# Side-chain substitutions in a minibinder for an HNH nuclease domain

The target was an HNH nuclease domain-containing protein from Actinomycetota: MAEHRLVMARALGRALYEDEVVHHRNGHRTDNRLENLELWTTSHPSGQRIEDKVEFAVQILGRYAPDRLAQLLPEHDRGADDDHPHPCG

The starting design was an 85-residue minibinder: SEIARLEAQLRRLSRELSALLDEFFDLRNRNIRAKARHERDPSEETRRTVENIKNRMETVLAKIADTVRKLLTKLKALKAAKAAQ

Predicted complex (target, then binder):
């Protein structure tokens, strides 16, 4: 695992999701101090399809606010795919 | 028309959702930096900053959930309106 990704994962207390990348704010790739690192999510849909954006937002809610998602979408959001992203902790 | 009105409402809610997601991701990085600062300089000020950003993130997540609820409701209404044509 690359050093900057390890630094970020340790700070978050979880493994990085497969769509998360870490980049250096000042452009210096050897400067891996946490204050110089940013976390980005690359799976954000680029198109105008509202359904894709809703699906992405549901994924974000599942990661960061699963109780809010549970109140919003009881069961059918698990339809054909049981392999949900799983936040650490 | 009902379909045109629903589509306009969906576009407005979709733009709002995009803005909220952008705000959440910005706050996520602000939270990471605030935690890093607090770790290096443990103080009431840096603790309060971390807590304030955490609270803002929770507020934005609540707004995202509400906006998603509205979008799902309008998408269902749009499908029904198109089926009734």
């Amino acid at each position: 695992m690359a050093e900057h990704r390890l630094v970020m994962a340790r700070a978050l207390g979880r493994a990085l999701y497969e769509d998360e990348v870490v980049h250096h704010r000042n452009g210096h790739r050897t400067d891996n101090r946490l204050e110089n690192l940013e976390l980005w999510t690359t799976s954000h849909p680029s198109g105008q399809r509202i359904e894709d954006k809703v699906e992405f937002a549901v994924q974000i809610l599942g990661r960061y606010a699963p109780d809010r998602l549970a109140q919003l979408l009881p069961e059918h959001d698990r339809g054909a795919d049981d392999d949900h992203p799983h936040p650490c902790g | 028309s009902e379909i045109a009105r629903l589509e306009a409402q969906l576009r407005r809610l979709s733009r709002e959702l995009s803005a909220l997601l952008d705000e959440f991701f910005d706050l996520r990085n602000r939270n990471i930096r605030a935690k890093a600062r607090h770790e290096r300089d443990p103080s009431e000020e840096t603790r309060r900053t971390v807590e304030n950003i955490k609270n803002r993130m929770e507020t934005v997540l609540a707004k995202i959930a509400d906006t998603v609820r509205k979008l799902l409701t309008k998408l269902k209404a749009l499908k029904a309106a198109k089926a009734a044509q």

The binder laid two helices against the target. Both met a largely hydrophobic helical surface that included target Val54, Phe56, Ile60, Leu61 and Tyr64. The first also crossed a strand bearing target Glu38 and Leu39, near the charged Glu20 and Glu35.

All structures and binding outcomes here came from prediction, and none was measured in an assay. Each mutant was made from the working design, the best binder up to that point, and compared with it.

## 1. Arg28 to Ile, Leu61 to Trp

Binder Arg28 formed a salt bridge with target Glu20 and hydrogen bonds to Thr41, Tyr64 and the Leu39 backbone. Binder Leu61 lay against target Tyr64 and Ala65.

I'd call this pair a heavy loser for predicted binding, and it was dropped. Ile28 touched only target Tyr64, while Trp61 shifted to Ala65 and Arg68. Losing arginine's polar network was the likely cost, although tryptophan's bulk may have contributed.

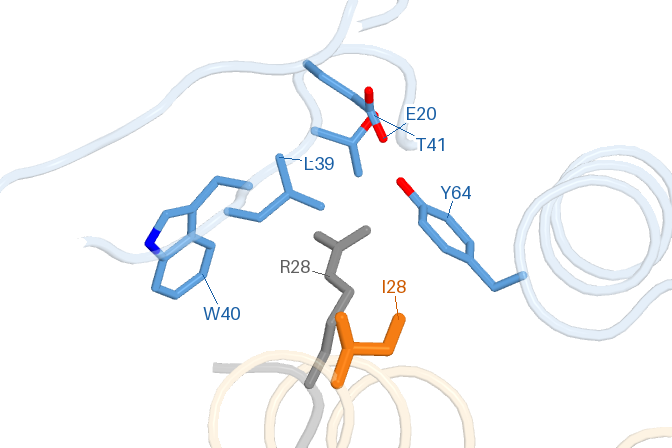
Arg28 to Ile near target Glu20, Leu39, Thr41 and Tyr64, with the old side chain gray, the new one orange and target residues blue. The close-ups each come from a single predicted structure, whose polar contacts are dashed; the text follows the consensus of the predictions, so the two can differ.

## 2. Ser14 to Gly, Phe25 to Leu

Binder Ser14 touched target Ile50 and hydrogen-bonded to Lys53. Binder Phe25 rested on target Thr41, Phe56 and Ile60.

With both substitutions in place, the binder plausibly bound about the same in the model, so the working design stayed. Gly14 kept a backbone hydrogen bond to target Lys53, and Leu25 exchanged Ile60 for His44. An aromatic ring seemed unnecessary at 25.

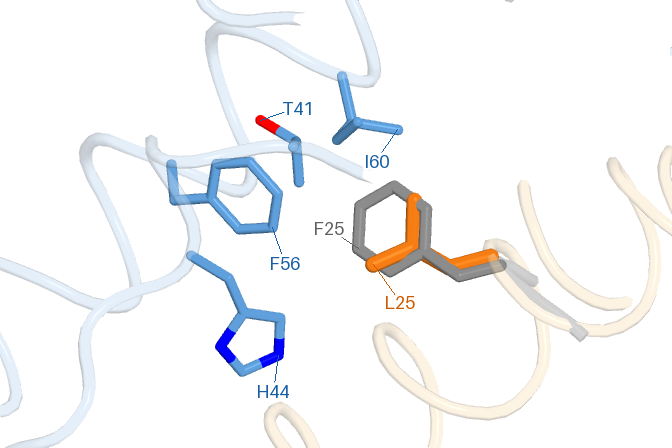
Phe25 to Leu beside target Thr41, His44, Phe56 and Ile60.

## 3. Arg33 to Gln, Arg40 to Lys

Binder Arg33 paired with target Glu38 but lay near the like-charged Arg25. Binder Arg40 paired with target Glu35.

With these substitutions, predicted association seemed to hold, and neither was adopted. Lys40 preserved the salt bridge, while Gln33 hydrogen-bonded to the backbone of target Leu34 and Leu37. Those bonds, with less repulsion, perhaps offset the lost ion pair.

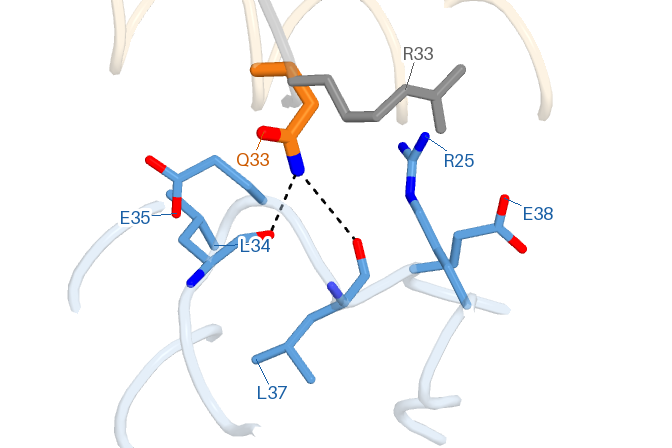
Arg33 to Gln among target Arg25, Leu34, Glu35, Leu37 and Glu38.

## 4. Leu21 to His, Leu75 to Met

Binder Leu21 sat on target Phe56 and Ala57, and binder Leu75 on target Glu51.

One would expect this mutant to bind about as tightly as the working design, which was retained. His21 additionally reached target Ile60, and Met75 reached Ile50. Extra contact evidently did not guarantee a gain.

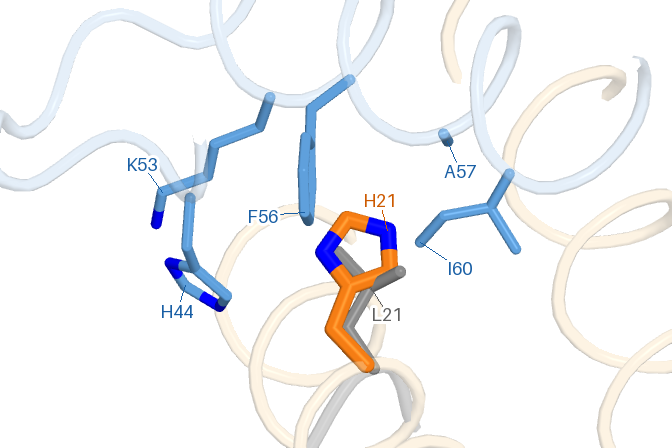
Leu21 to His near target Phe56, Ala57 and Ile60.

## 5. Phe25 to Gly, Ala65 to His

Binder Phe25 covered target Thr41, Phe56 and Ile60, while binder Ala65 met target Leu61 and Arg68.

By prediction, this mutant may well have bound less tightly, and it was discarded. Gly25 made no lasting contact, His65 extended to target Leu72, and binder Arg28 lost its salt bridge. Uncovering a hydrophobic patch probably hurt, though crowding at 65 was also possible.

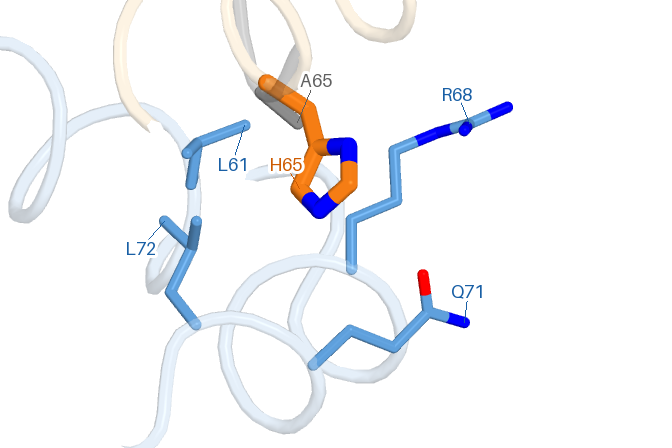
Ala65 to His beside target Leu61, Arg68, Gln71 and Leu72.

## 6. Phe25 to Leu, Leu75 to Met

These substitutions were now combined, replacing the binder's ring on target Thr41, Phe56 and Ile60 and its leucine on target Glu51.

In this binder, the pair did not appreciably alter predicted binding and was not kept. Leu25 again met target Thr41, His44 and Phe56, and Met75 added Ile50. Both positions appeared to tolerate another hydrophobic side chain.

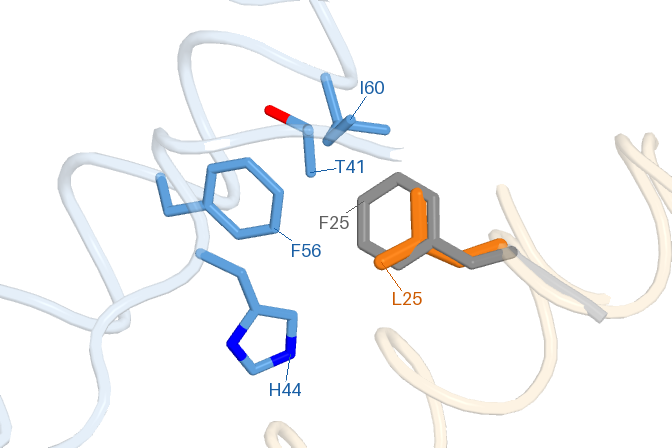
Phe25 to Leu with target Thr41, His44, Phe56 and Ile60.

## 7. Ser18 to Glu, Leu75 to Phe

Binder Ser18 hydrogen-bonded to target Lys53, and binder Leu75 touched target Glu51.

I'd call this mutant neutral for predicted binding, leaving the working design unchanged. Glu18 leaned on target Lys53 without forming a salt bridge, and Phe75 added Ile50. Placing opposite charges together was apparently not enough.

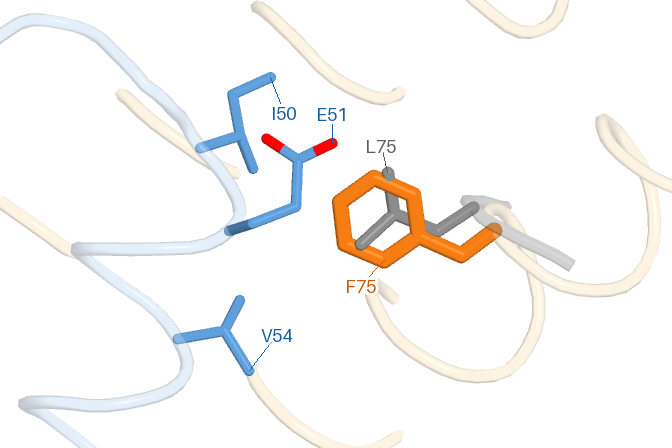
Leu75 to Phe near target Ile50, Glu51 and Val54.

## 8. Phe24 to Val, Arg33 to Phe

Binder Phe24 lay across target Ile60 and Tyr64, and binder Arg33 paired with target Glu38.

With these substitutions in place, the modelled binder plausibly bound worse, so both were dropped. Val24 only grazed target Ile60, and Phe33 rested on Glu35. Valine was probably too short, and phenylalanine, unlike the earlier glutamine, offered no hydrogen bonds to replace the salt bridge.

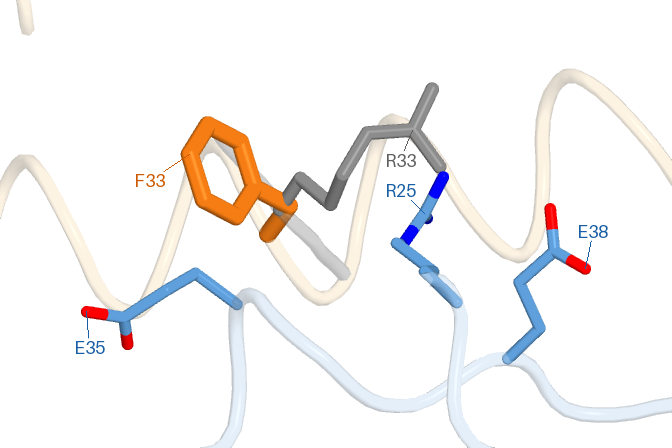
Arg33 to Phe near target Arg25, Glu35 and Glu38.

## 9. Phe25 to Tyr, Ala62 to Lys

Binder Phe25 contacted target Thr41, Phe56 and Ile60, and binder Ala62 contacted target Arg68.

With this pair, predicted association seemed to deteriorate, and the working design stood. Both new residues kept the old partners, so their contacts explained little. Lysine may have been repelled by target Arg68, or tyrosine's hydroxyl may have fitted poorly.

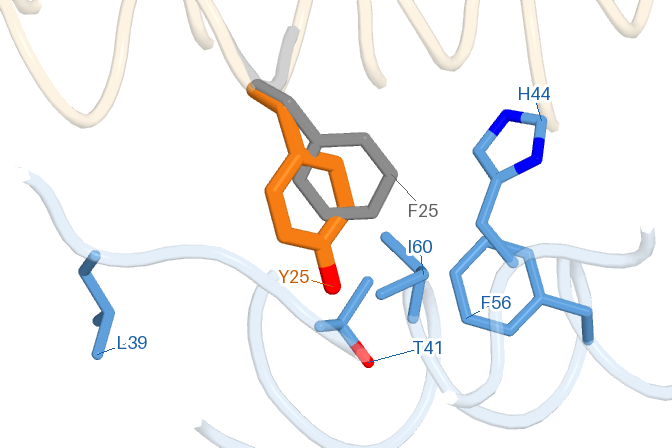
Phe25 to Tyr among target Leu39, Thr41, His44, Phe56 and Ile60.

## 10. Lys35 to Met, Glu58 to Asp

Binder Lys35 had no persistent target contact, and binder Glu58 only brushed target Arg68.

One would expect this mutant to bind more tightly, and it became the working design. Met35 lightly touched target Ala11, Leu12 and Leu34, while Asp58 formed a salt bridge with Arg68. Binder Arg33 lost its own salt bridge. Either the hydrophobic touch or the shorter acid's placement could have explained the gain.

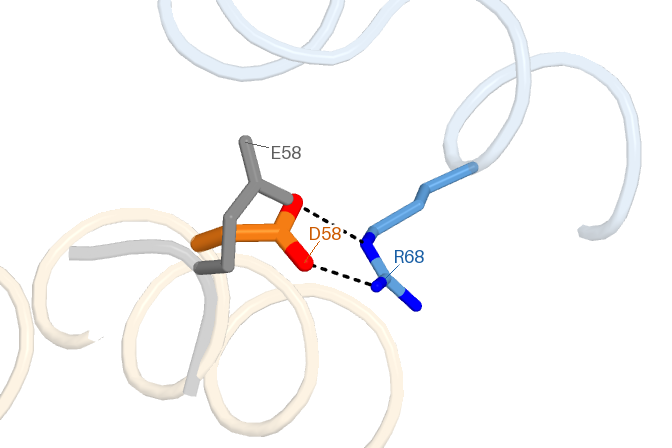
Glu58 to Asp beside target Arg68.

## 11. Leu21 to Thr, Phe25 to Leu

Binder Leu21 and Phe25 shared target Phe56, with the former also on Ala57 and the latter on Thr41 and Ile60.

By prediction, this mutant may well have bound more tightly, and both substitutions were carried forward. Thr21 added target Ile60, while Leu25 kept only Phe56. Binder Asp22 hydrogen-bonded to target His44, and Arg33 regained its salt bridge as Asp58 lost its own. The smaller pair perhaps seated the helix better. Leu25 had appeared in neutral mutants, hinting at a role for Thr21, but threonine was never tested alone.

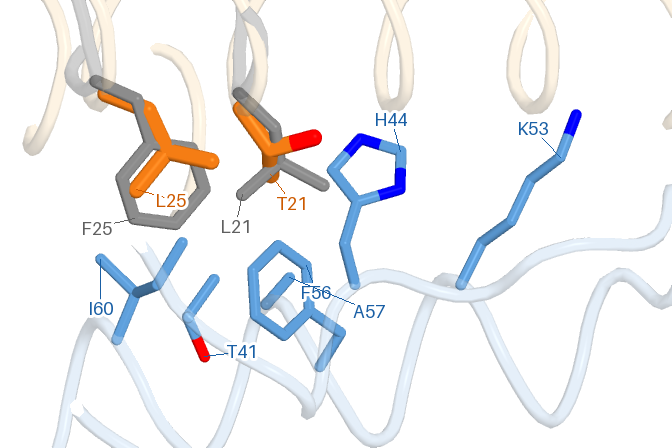
Leu21 to Thr and Phe25 to Leu near target Thr41, Phe56, Ala57 and Ile60.

## 12. Thr21 to Tyr, Phe24 to Arg

Binder Thr21 sat on target Phe56, Ala57 and Ile60, next to binder Phe24 on target Ile60 and Tyr64.

In this binder, the pair sharply reduced predicted binding and was rejected. Tyr21 reached target Pro45 and hydrogen-bonded to the Lys53 and Ala57 backbone, but Arg24 lost Tyr64 and binder Leu25 lost Phe56. Bulk at 21 and charge at 24 probably disrupted the hydrophobic packing.

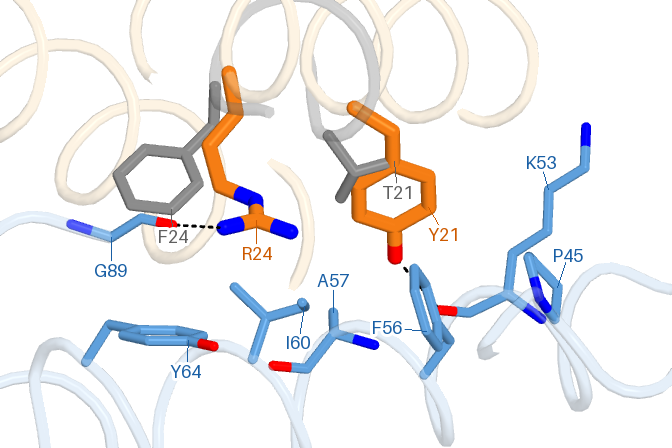
Thr21 to Tyr and Phe24 to Arg near target Pro45, Phe56, Ile60 and Tyr64.

## 13. Ala65 to Val, Leu71 to Trp

Binder Ala65 met target Leu61 and Arg68, and binder Leu71 met target Val54.

I'd call this mutant a loser for predicted binding, and it was set aside. Val65 added target Leu72 and Trp71 added Ile50, but binder Ser14 and Ser18 lost their hydrogen bonds to target Lys53. The larger side chains may have nudged the binder out of position.

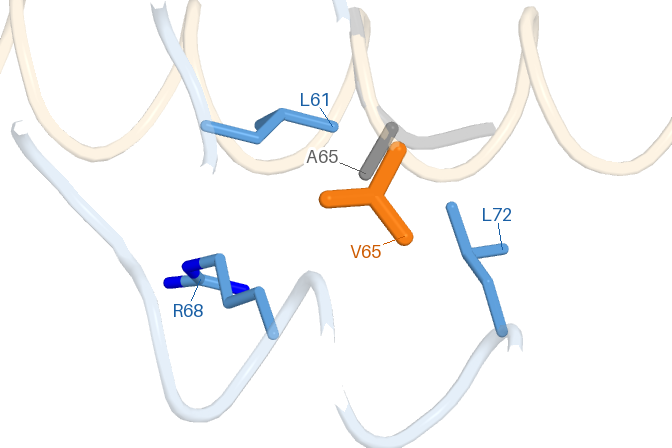
Ala65 to Val beside target Leu61, Arg68 and Leu72.

## 14. Thr21 to Ile, Glu39 to Asp

Binder Thr21 touched target Phe56, Ala57 and Ile60, while binder Glu39 skimmed target Leu34.

With these substitutions in place, the binder plausibly bound worse in the model, and neither was kept. Ile21 retained the same partners, and Asp39 made no stable contact. These small changes did not clearly explain the decline.

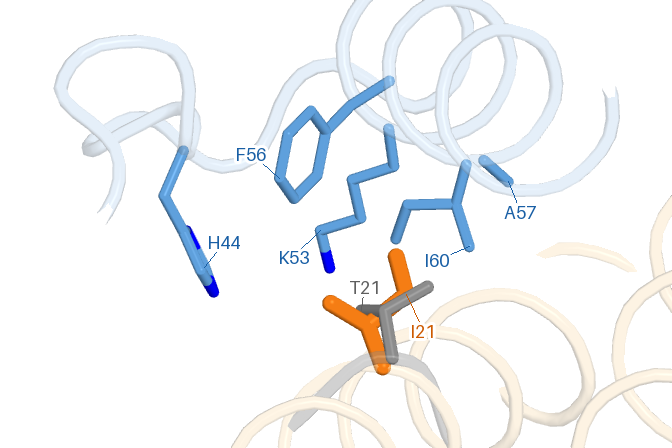
Thr21 to Ile near target Phe56, Ala57 and Ile60.

## 15. Ala4 to Arg, Met35 to Arg

Binder Ala4 had no regular target partner, and binder Met35 now only grazed target Ala11.

With both arginines, predicted association seemed to hold, so the working design remained. Arg4 found no partner either, and Arg35 brushed target Ala11 and Leu12. Methionine thus seemed dispensable at 35.

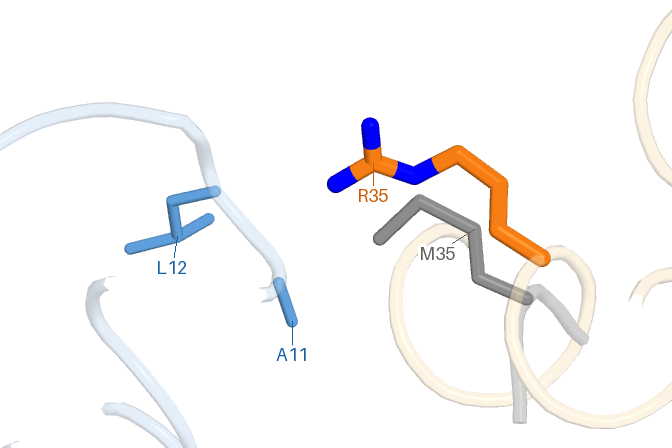
Met35 to Arg beside target Ala11 and Leu12.

## 16. Ser18 to Ala, Phe24 to Ile

Binder Ser18 hydrogen-bonded to target Lys53, and binder Phe24 spanned target Ile60 and Tyr64.

One would expect this mutant to bind more weakly, and it was dropped. Ala18 merely touched target Lys53, and Ile24 reached only Ile60. Since the Glu18 mutant had lost the same hydrogen bond without penalty, the missing ring was the likelier cause.

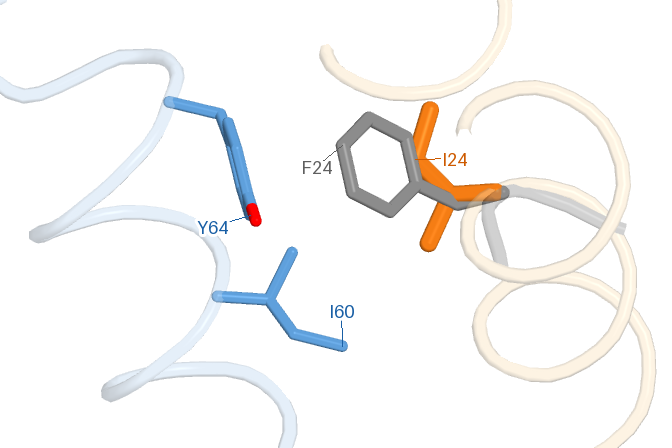
Phe24 to Ile beside target Ile60 and Tyr64.

## The resulting design

The best design was mutant 11, carrying Thr21, Leu25, Met35 and Asp58: SEIARLEAQLRRLSRELSALTDEFLDLRNRNIRAMARHERDPSEETRRTVENIKNRMDTVLAKIADTVRKLLTKLKALKAAKAAQ

It was predicted to bind better than the starting design, with a confidently modelled interface.

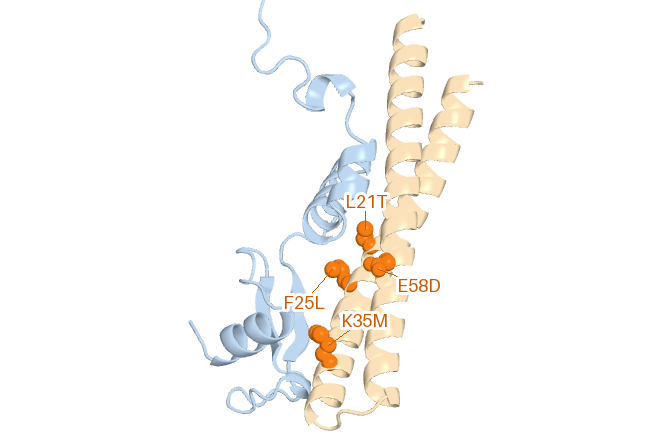
The final complex, with the target pale blue, the binder pale orange and the side chains that differ from the start as orange spheres.

## What the predictions favored

Because substitutions came in pairs, preferences at single positions remained inferences. The predictions favored binder Phe24 across target Ile60 and Tyr64, and binder Arg28 bonded to target Glu20 and Tyr64. Near target Phe56, they favored compact threonine at 21 together with leucine at 25. Opposite target Arg68, they favored aspartate at 58, introduced with Met35, and alanine at 62 and 65.

Binder Leu17, Asn29 and Ile32 also carried the interface but went untested. Position 33 accepted arginine or glutamine, 40 either arginine or lysine, and 75 several hydrophobic side chains.

The changes to avoid, according to the predictions, were replacing Phe24, stripping the polar group from Arg28, removing the side chain at 25, putting a positive charge at 62, and adding bulk at 65 or a large ring at 21.